Antibody recognition of the AP-3 complex mu subunit

A surface that mixes charged and nonpolar groups asks two things of an antibody: it must cover the nonpolar parts, and it must leave the charges either paired or in water. The site considered here, on AP-3 complex subunit mu (apm3) of Schizosaccharomyces pombe, posed this problem across a set of strands and loops. Every binding change below came from a computational model's assessment of predicted structures, and nothing was measured.

Target sequence: TNEFFIHVLERVSAVYQPNGKLAFGTVKSDMECKCQISGMPLLLLSLRPGTKLGNVRFHQSVNLKRWKQHPDQIEFIPPDGKFTLASFQTDFATQKSLPVVVEAKNKLDGRFEVRIRNTGKKSVENLKILITIPQALKSVTVTEGNYIFRASKYTHMEEGILEWSVKKLAWTSPALVLTGFLAPLKKDANSTEESSSYSKLEHLDLQYKLQGSTLHNFKVESLKMLNHPDKKSYKGVKHTIIAQNVSFR

Starting antibody Fv: VH: EVQLVQSGAEVKKPGATVKISCKVSGYTFTEYYIHWVQQAPGKGLEWMGKINPHSGGTDYNQKFQDKATITADKSTDTAYMELSSLRSEDTAVYFCATEIGYFWRYAFDIWGQGTLVTVSS VL: DIQMTQSPSSVSASVGDRVTITCKASQGIDSYVAWYQQKPGKAPKLLIKAASRLQSGVPSRFSGSGSGTDFTLTISSLQPEDFATYYCQQYEDYTFGGGTKVEIK

This is the structural model for those sequences.
Amino acid sequence: TNEFFIHVLERVSAVYQPNGKLAFGTVKSDMECKCQISGMPLLLLSLRPGTKLGNVRFHQSVNLKRWKQHPDQIEFIPPDGKFTLASFQTDFATQKSLPVVVEAKNKLDGRFEVRIRNTGKKSVENLKILITIPQALKSVTVTEGNYIFRASKYTHMEEGILEWSVKKLAWTSPALVLTGFLAPLKKDANSTEESSSYSKLEHLDLQYKLQGSTLHNFKVESLKMLNHPDKKSYKGVKHTIIAQNVSFR
Amino acid sequence: EVQLVQSGAEVKKPGATVKISCKVSGYTFTEYYIHWVQQAPGKGLEWMGKINPHSGGTDYNQKFQDKATITADKSTDTAYMELSSLRSEDTAVYFCATEIGYFWRYAFDIWGQGTLVTVSS
Amino acid sequence: DIQMTQSPSSVSASVGDRVTITCKASQGIDSYVAWYQQKPGKAPKLLIKAASRLQSGVPSRFSGSGSGTDFTLTISSLQPEDFATYYCQQYEDYTFGGGTKVEIK
Repeated sequence: TNEFFIHVLERVSAVYQPNGKLAFGTVKSDMECKCQISGMPLLLLSLRPGTKLGNVRFHQSVNLKRWKQHPDQIEFIPPDGKFTLASFQTDFATQKSLPVVVEAKNKLDGRFEVRIRNTGKKSVENLKILITIPQALKSVTVTEGNYIFRASKYTHMEEGILEWSVKKLAWTSPALVLTGFLAPLKKDANSTEESSSYSKLEHLDLQYKLQGSTLHNFKVESLKMLNHPDKKSYKGVKHTIIAQNVSFR
Repeated sequence: EVQLVQSGAEVKKPGATVKISCKVSGYTFTEYYIHWVQQAPGKGLEWMGKINPHSGGTDYNQKFQDKATITADKSTDTAYMELSSLRSEDTAVYFCATEIGYFWRYAFDIWGQGTLVTVSS
Repeated sequence: DIQMTQSPSSVSASVGDRVTITCKASQGIDSYVAWYQQKPGKAPKLLIKAASRLQSGVPSRFSGSGSGTDFTLTISSLQPEDFATYYCQQYEDYTFGGGTKVEIK
């Protein structure tokens, strides 16, 4: 086969406001390629005009002179098999945002509630919700998925991270809910019935994958073989968003 | 819809006592703090205290510690604030407000309509 | 107690003007500041929490910024319904600023 594949992996860091608005976000991307073209093809990858790749680092085969003159064109001779063509950073495109939204509440009876839903048009995969728990956790229920509590071994308060895992969150699904109950603080529980018996939970992180979507204006427009312009032996372009440093604060 | 509905205006003489109610609807009463805030005529807002309706526990602004008593009745979903030994300077509008416990929010989300207490001879 | 010094005490402005209101805390309070709008005879309405986070339903012309001790509420283009008194509040012990009355010029 004479084929060339491009998989753009978009690794996302973002901070969201409680109402779902993006406070800031960055996308660190890798163009991971697989070359199954025989010989020594000279390839020209053209991006959407006006694309800006921040802090770009290229594979050693890339013609840096052409890139300097035409920063939407990447000329290279690929190695056989898998390689990373470029690593770069972009900002979120105007009006684009991650599709998983969160509503989380503390209750005065020691209960907390985390609701998640998918506002996009594609299913979210391998969703993990990480909740910092500052005191002993009495119980957890979830409407879907599994959970595990990873206690810190260094504290008398039995604090840790509650990890809620959902394999797939369909865009048509109703909101999924985790409800947890904190145990009262052991040292102060007998001396006071005030809010100090339950710490206020404030921090939540998400991780997930989203296939076939992009958060930036990056687009591959064409791939040409310069030394054999009549050959049609390529391509596939895939985009995967990997949300890994997403917080709601 | 979440609502806090307060009792009506009161006219009292110096030395009297008044008890203001704040009835909650639209959420489970015991889930969130109820706060009380004073606004004297032509003046700004001043925090008076709060109650945890689940435990009955209270916390007061020291200025109002000997003036106000905040309570909650779980059976009627109603918080109360009693003001004792009323003086003319206690003439004010008194608000109740709820603090919904969102993970990253620190604010009084919903307010009652206010109760005017007038202290005059 | 943490004091909140709010300035100015009043401002005269026209529709379309940019209005900036500041609050200064007597000690560091991270971002634990809320902003409220109050119209005469009405209860306060929450606009902004955590210094910069808009409450649901609040127009985007309102914005907040700051951390530590210095905080700002900005109305980017004043509308007729924005003539009101504005208060900041810190969450550590719940003290309010003195208020800023925004009036029609």

Residues were numbered sequentially along each chain, not by an antibody convention. In the starting model, the heavy-chain loop CDR-H3 lay along the target strand from Ala104 to Asn106, while CDR-H1 and CDR-H2 gathered around target Leu108. Each candidate was made from, and compared with, the best design so far, called the working design.

(1) Heavy-chain Tyr32→Gln combined with light-chain Tyr32→Lys was predicted to diminish binding. The heavy-chain tyrosine had grazed the target from Lys105 to Leu108, and the light-chain tyrosine had just reached target Glu202. The candidate could not be placed reliably on the target. Either ring may have helped shape the binding loops, but their effects could not be separated, and both were kept.

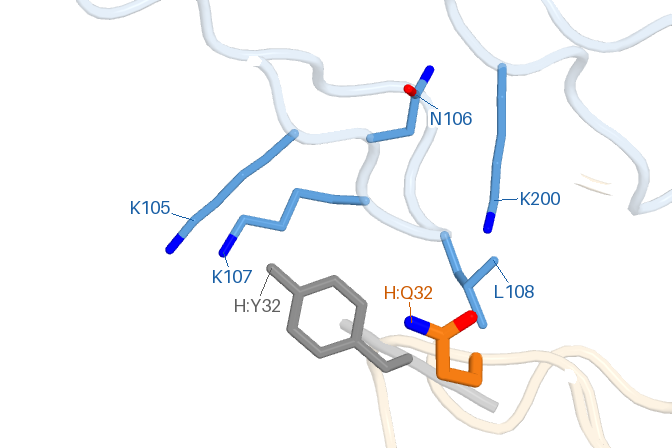
Heavy-chain Tyr32→Gln with target Lys105 to Leu108 and Lys200, showing the old side chain in gray, the new one in orange and target residues in blue. In every panel, a dashed line is a polar contact in that particular model; the text follows the consensus of the predictions, so the two can differ.

(2) Heavy-chain Asn52→Met scored below the working design and was dropped. This CDR-H2 asparagine had rested against target Leu108. Methionine might seem a natural partner for leucine, yet no dependable binding geometry emerged. Possibly the longer side chain did not fit, or the loop needed the small polar amide.

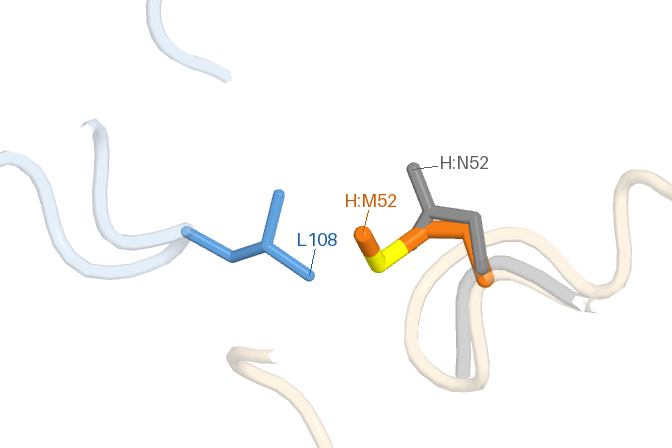
Heavy-chain Asn52→Met with target Leu108, the old antibody superimposed on the new pose.

(3) The heavy-chain pair Lys50→His and Ser55→Asp was predicted to destabilize the complex and was not retained. Neither original CDR-H2 residue had a persistent partner on the target, and the candidate's placement was uncertain. The mutations shifted the loop toward negative charge, but the contacts did not explain the loss.

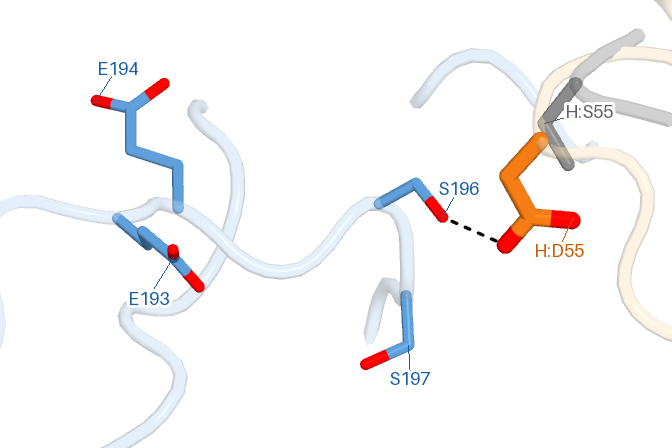
Heavy-chain Ser55→Asp with target Glu193, Glu194, Ser196 and Ser197.

(4) Heavy-chain Lys50→Arg together with light-chain Lys49→Tyr was predicted to boost binding, and this candidate became the working design. Neither position touched the target consistently before or after, so no direct contact accounted for the gain. Arginine preserved the charge in CDR-H2, whereas tyrosine removed one from the light-chain framework. Less positive charge might suit a site rich in lysine, but neither mutation could be credited alone.

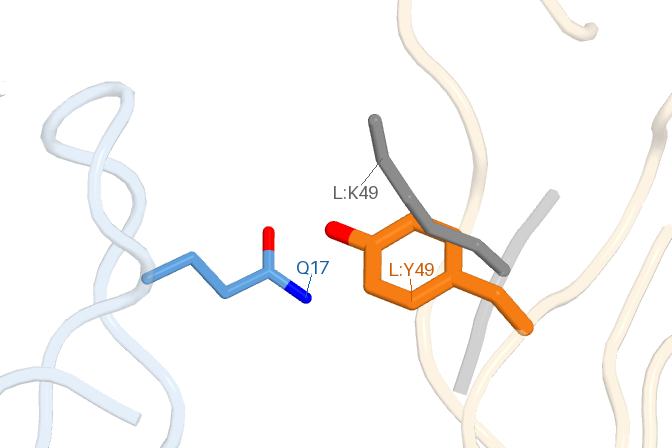
Light-chain Lys49→Tyr with target Gln17.

(5) With heavy-chain Gly57→Phe and the light-chain reversion Tyr49→Lys, the candidate scored far below the working design and was discarded. Neither replaced residue had been in steady contact with the target, and the new complex was too uncertain to interpret. Glycine permits backbone angles that phenylalanine resists, so CDR-H2 may have been strained, although the restored lysine could also have been responsible.

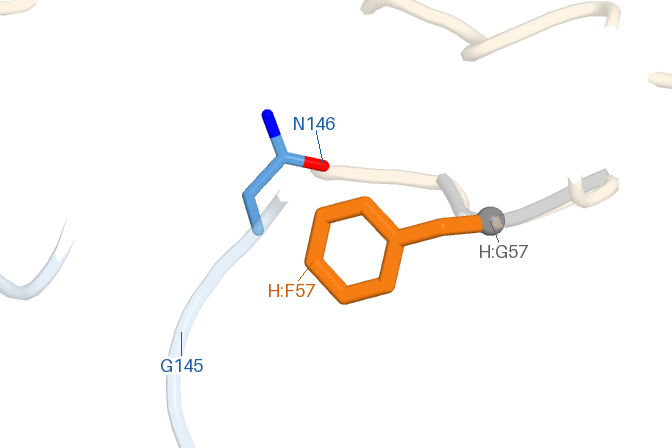
Heavy-chain Gly57→Phe with target Gly145 and Asn146, the old antibody superimposed on the new pose.

(6) Heavy-chain Tyr106→Ser, also paired with light-chain Tyr49→Lys, was predicted to diminish binding sharply. In the working design, which stayed in place, the CDR-H3 tyrosine lay against target Lys200 and hydrogen-bonded to target Glu202. Serine keeps a hydroxyl but lacks the ring's reach and surface. That was a plausible cost, though the reversion and the lack of a trustworthy pose left it unproven.

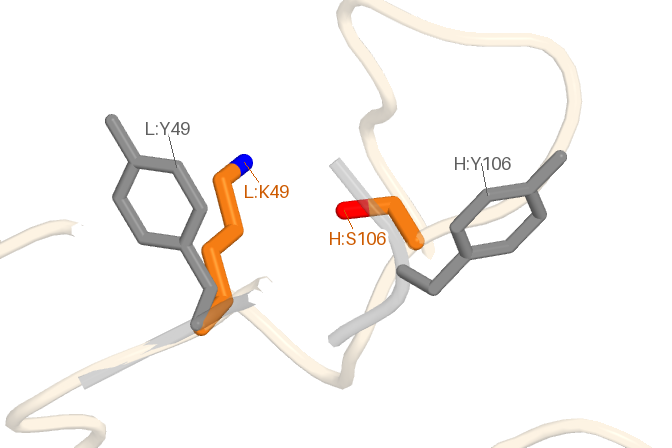
Heavy-chain Tyr106→Ser and light-chain Tyr49→Lys, the old antibody superimposed on the new pose, with no target residue near enough to draw.

(7) Combining heavy-chain Arg50→Asn with light-chain Tyr49→Lys was predicted to destabilize the complex greatly, and neither mutation was kept. No regular target contact had been at stake at either position, and the model found no convincing arrangement. Candidates 5 to 7 shared both the reversion and a large loss, which suggested that light-chain Tyr49 mattered, although none isolated it.

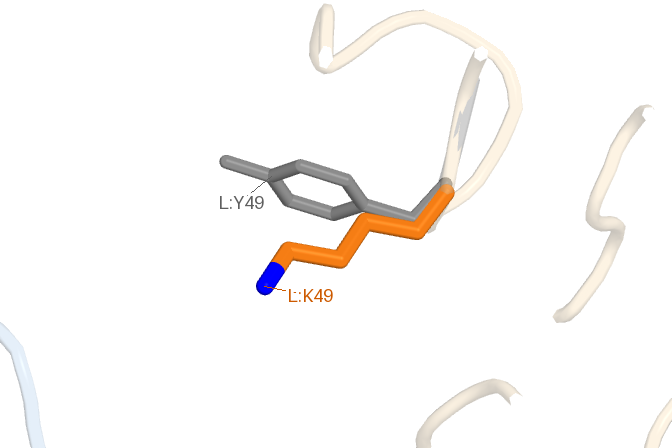
Light-chain Tyr49→Lys, the old antibody superimposed on the new pose, with no target residue within drawing distance.

(8) Heavy-chain Glu31→Val with light-chain Arg53→Ala scored above the working design and replaced it. In CDR-H1, valine gave up the glutamate's salt bridges to target Lys107 and Arg111, but kept the packing against Lys107 and the main-chain hydrogen bond with target Leu108. In CDR-L2, arginine had leaned on target Gln17, whereas alanine met target Pro18, as light-chain Tyr49 now did too. Aromatic rings pack well on proline, so a better light-chain fit may have outweighed the lost charge pairing. Valine itself was not shown to help.

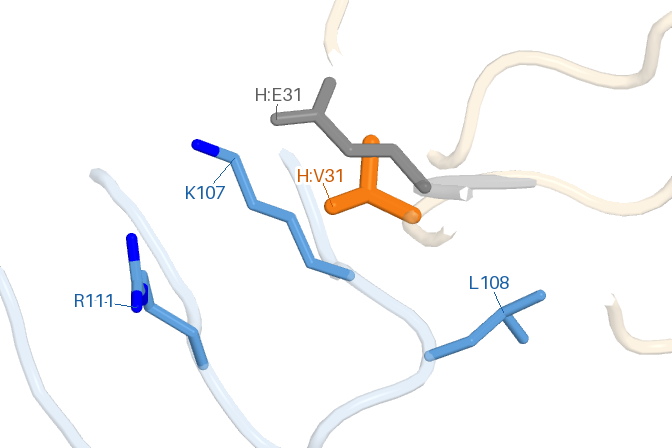
Heavy-chain Glu31→Val with target Lys107, Leu108 and Arg111.

(9) Heavy-chain Val31→Asn left predicted binding essentially unchanged, so valine stayed. Asparagine preserved the contacts with target Lys107 and Leu108 and added a hydrogen bond to target Arg111. Heavy-chain Tyr32 and Tyr106 also gained packing on target Lys107 and Glu202, respectively. The new hydrogen bond may only have repaid the cost of taking its partners out of water.

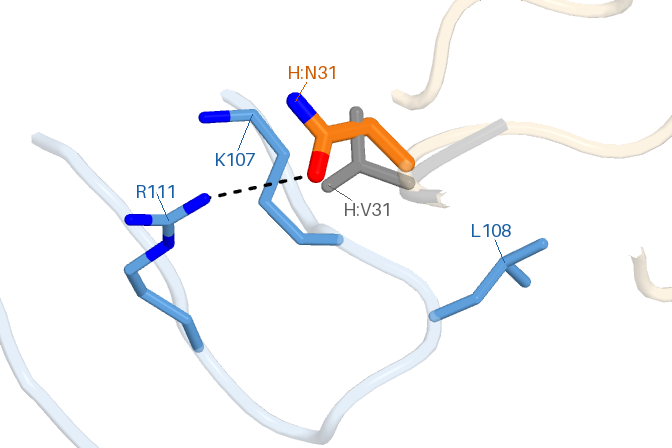
Heavy-chain Val31→Asn with target Lys107, Leu108 and Arg111.

(10) Heavy-chain Tyr32→His scored far below the working design and was set aside. The tyrosine had only brushed target Lys105 to Leu108, and the histidine variant could not be positioned with confidence. Such light contact hardly explained so large a loss. Taken with candidate 1, the result suggested that tyrosine supported the loop structure in a way that smaller, more polar residues did not.

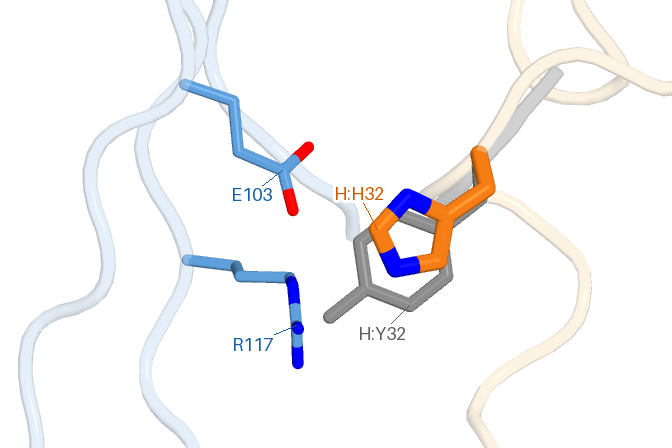
Heavy-chain Tyr32→His with target Glu103 and Arg117, the old antibody superimposed on the new pose.

(11) Heavy-chain Val31→Asp was predicted to stabilize the complex and was carried forward. Aspartate restored the salt bridges to target Lys107 and Arg111 while retaining the packing on Lys107 and the main-chain bond with target Leu108. Elsewhere, heavy-chain Trp104 gained contact with target Leu204. Since the similarly shaped but neutral asparagine had brought no benefit, negative charge was the likely cause. Aspartate and the original glutamate were never compared directly.

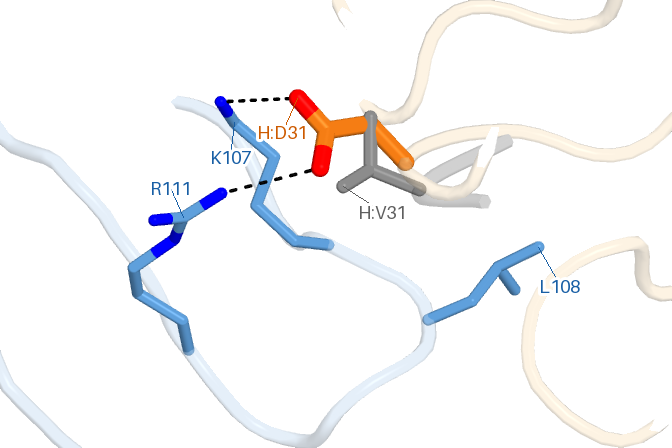
Heavy-chain Val31→Asp with target Lys107, Leu108 and Arg111.

(12) Heavy-chain Trp104→Met was predicted, with some doubt, to diminish binding and was not adopted. The CDR-H3 tryptophan had spanned target Pro18, Ala104, Leu204, Phe248 and Arg249; methionine lost Ala104 and Leu204 and picked up Glu202. Other contacts shifted too: heavy-chain His54, Ile100 and Phe103 lost some packing, while heavy-chain Tyr33 and Arg50 reached target Ser195. The flexible side chain may have seated the loops less snugly without supplying a polar bond of its own.

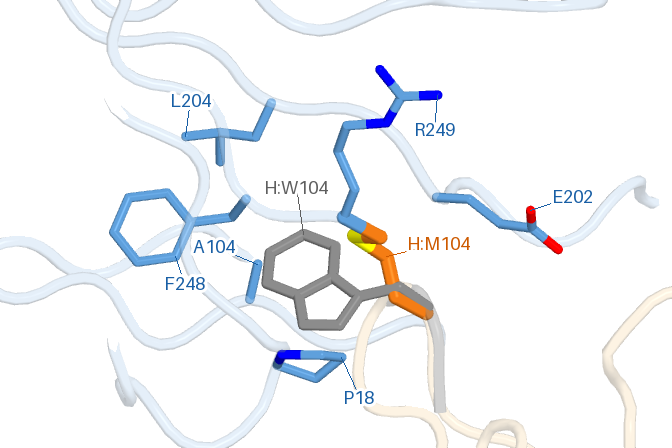
Heavy-chain Trp104→Met with target Pro18, Ala104, Glu202, Leu204, Phe248 and Arg249.

(13) Heavy-chain Trp104→Asn scored about level with the working design, which kept its tryptophan. Asparagine covered less surface, lying against target Glu202 and Arg249, but it hydrogen-bonded to the Arg249 backbone. Heavy-chain Glu99 gained a salt bridge to target Lys200, and heavy-chain Tyr102 a hydrogen bond to target Glu103, although heavy-chain Phe103 parted from target Phe112. Polar interactions apparently offset the lost packing, so bulk was not essential here.

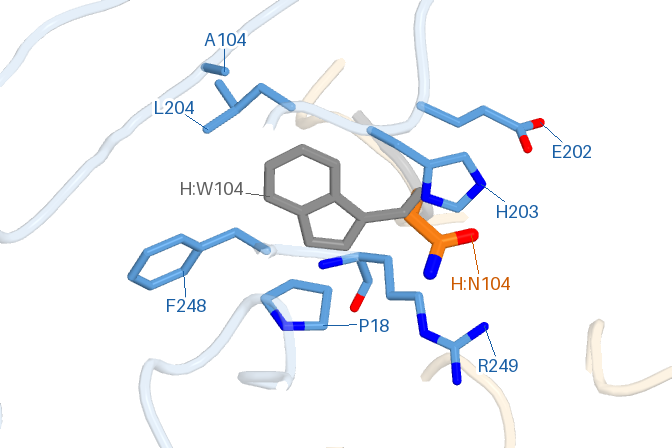
Heavy-chain Trp104→Asn with target Pro18, Ala104, Glu202 to Leu204, Phe248 and Arg249.

(14) Together, heavy-chain Phe103→Trp and Tyr106→Gln were predicted to destabilize the complex, and both were rejected. Tryptophan kept most of the phenylalanine's contacts, extended to target Ile131 and Leu204, and hydrogen-bonded to target Asn106 and the Leu201 backbone. Glutamine, however, scarcely reached target Lys200 and Glu202. Heavy-chain Asp31 also lost its salt bridge to target Arg111, and heavy-chain Gly101 a hydrogen bond to target Asn106. The larger ring may have displaced its neighbours, or the missing tyrosine may have been the main cost.

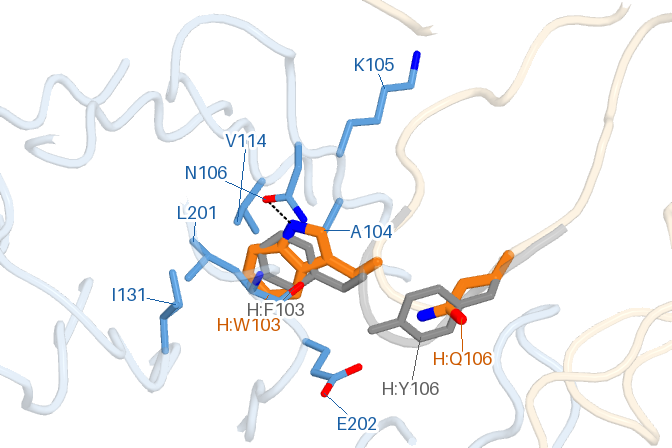
Heavy-chain Phe103→Trp and Tyr106→Gln with target Ala104 to Asn106, Val114, Ile131, Leu201 and Glu202.

Candidate 11 was the best overall and scored far above the starting antibody, with an interface modelled at moderate confidence. Relative to the start, it carried heavy-chain Glu31→Asp and Lys50→Arg, and light-chain Lys49→Tyr and Arg53→Ala.

Final sequence: VH: EVQLVQSGAEVKKPGATVKISCKVSGYTFTDYYIHWVQQAPGKGLEWMGRINPHSGGTDYNQKFQDKATITADKSTDTAYMELSSLRSEDTAVYFCATEIGYFWRYAFDIWGQGTLVTVSS VL: DIQMTQSPSSVSASVGDRVTITCKASQGIDSYVAWYQQKPGKAPKLLIYAASALQSGVPSRFSGSGSGTDFTLTISSLQPEDFATYYCQQYEDYTFGGGTKVEIK

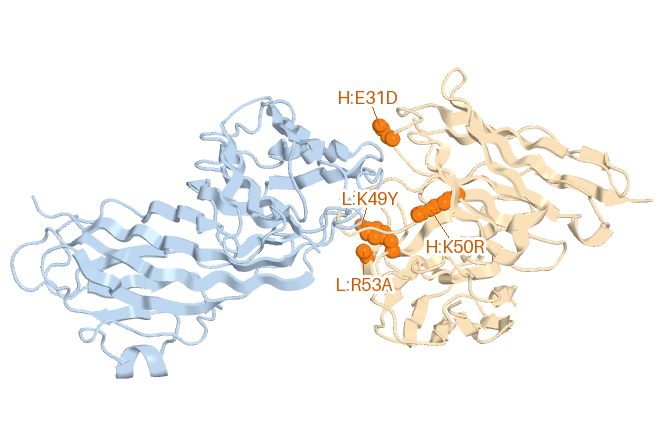
The whole final complex, with the target in pale blue, the antibody in pale orange and the side chains that differ from the start as orange spheres.

The predictions favored a binder centred on CDR-H3. Heavy-chain Gly101 and Phe103 paired with the target backbone, the Phe103 ring lay against target Phe112, Val114 and Leu201, and heavy-chain Tyr106 offered a ring and a hydroxyl to target Lys200 and Glu202. Heavy-chain position 104 accepted either tryptophan's broad packing or asparagine's hydrogen bonding. Around this core, the preferred residues were aspartate at heavy-chain position 31, facing target Lys107 and Arg111, and a compact asparagine at heavy-chain position 52, beside target Leu108. Uncharged light-chain Tyr49 and Ala53 appeared to suit the target loop from Gln17 to Asn19, though the evidence came only from paired mutations.

The predictions argued against histidine at heavy-chain position 32, and against methionine at heavy-chain position 52 and probably 104. Less directly, they disfavored lysine at light-chain position 49 and a smaller residue in place of heavy-chain Tyr106.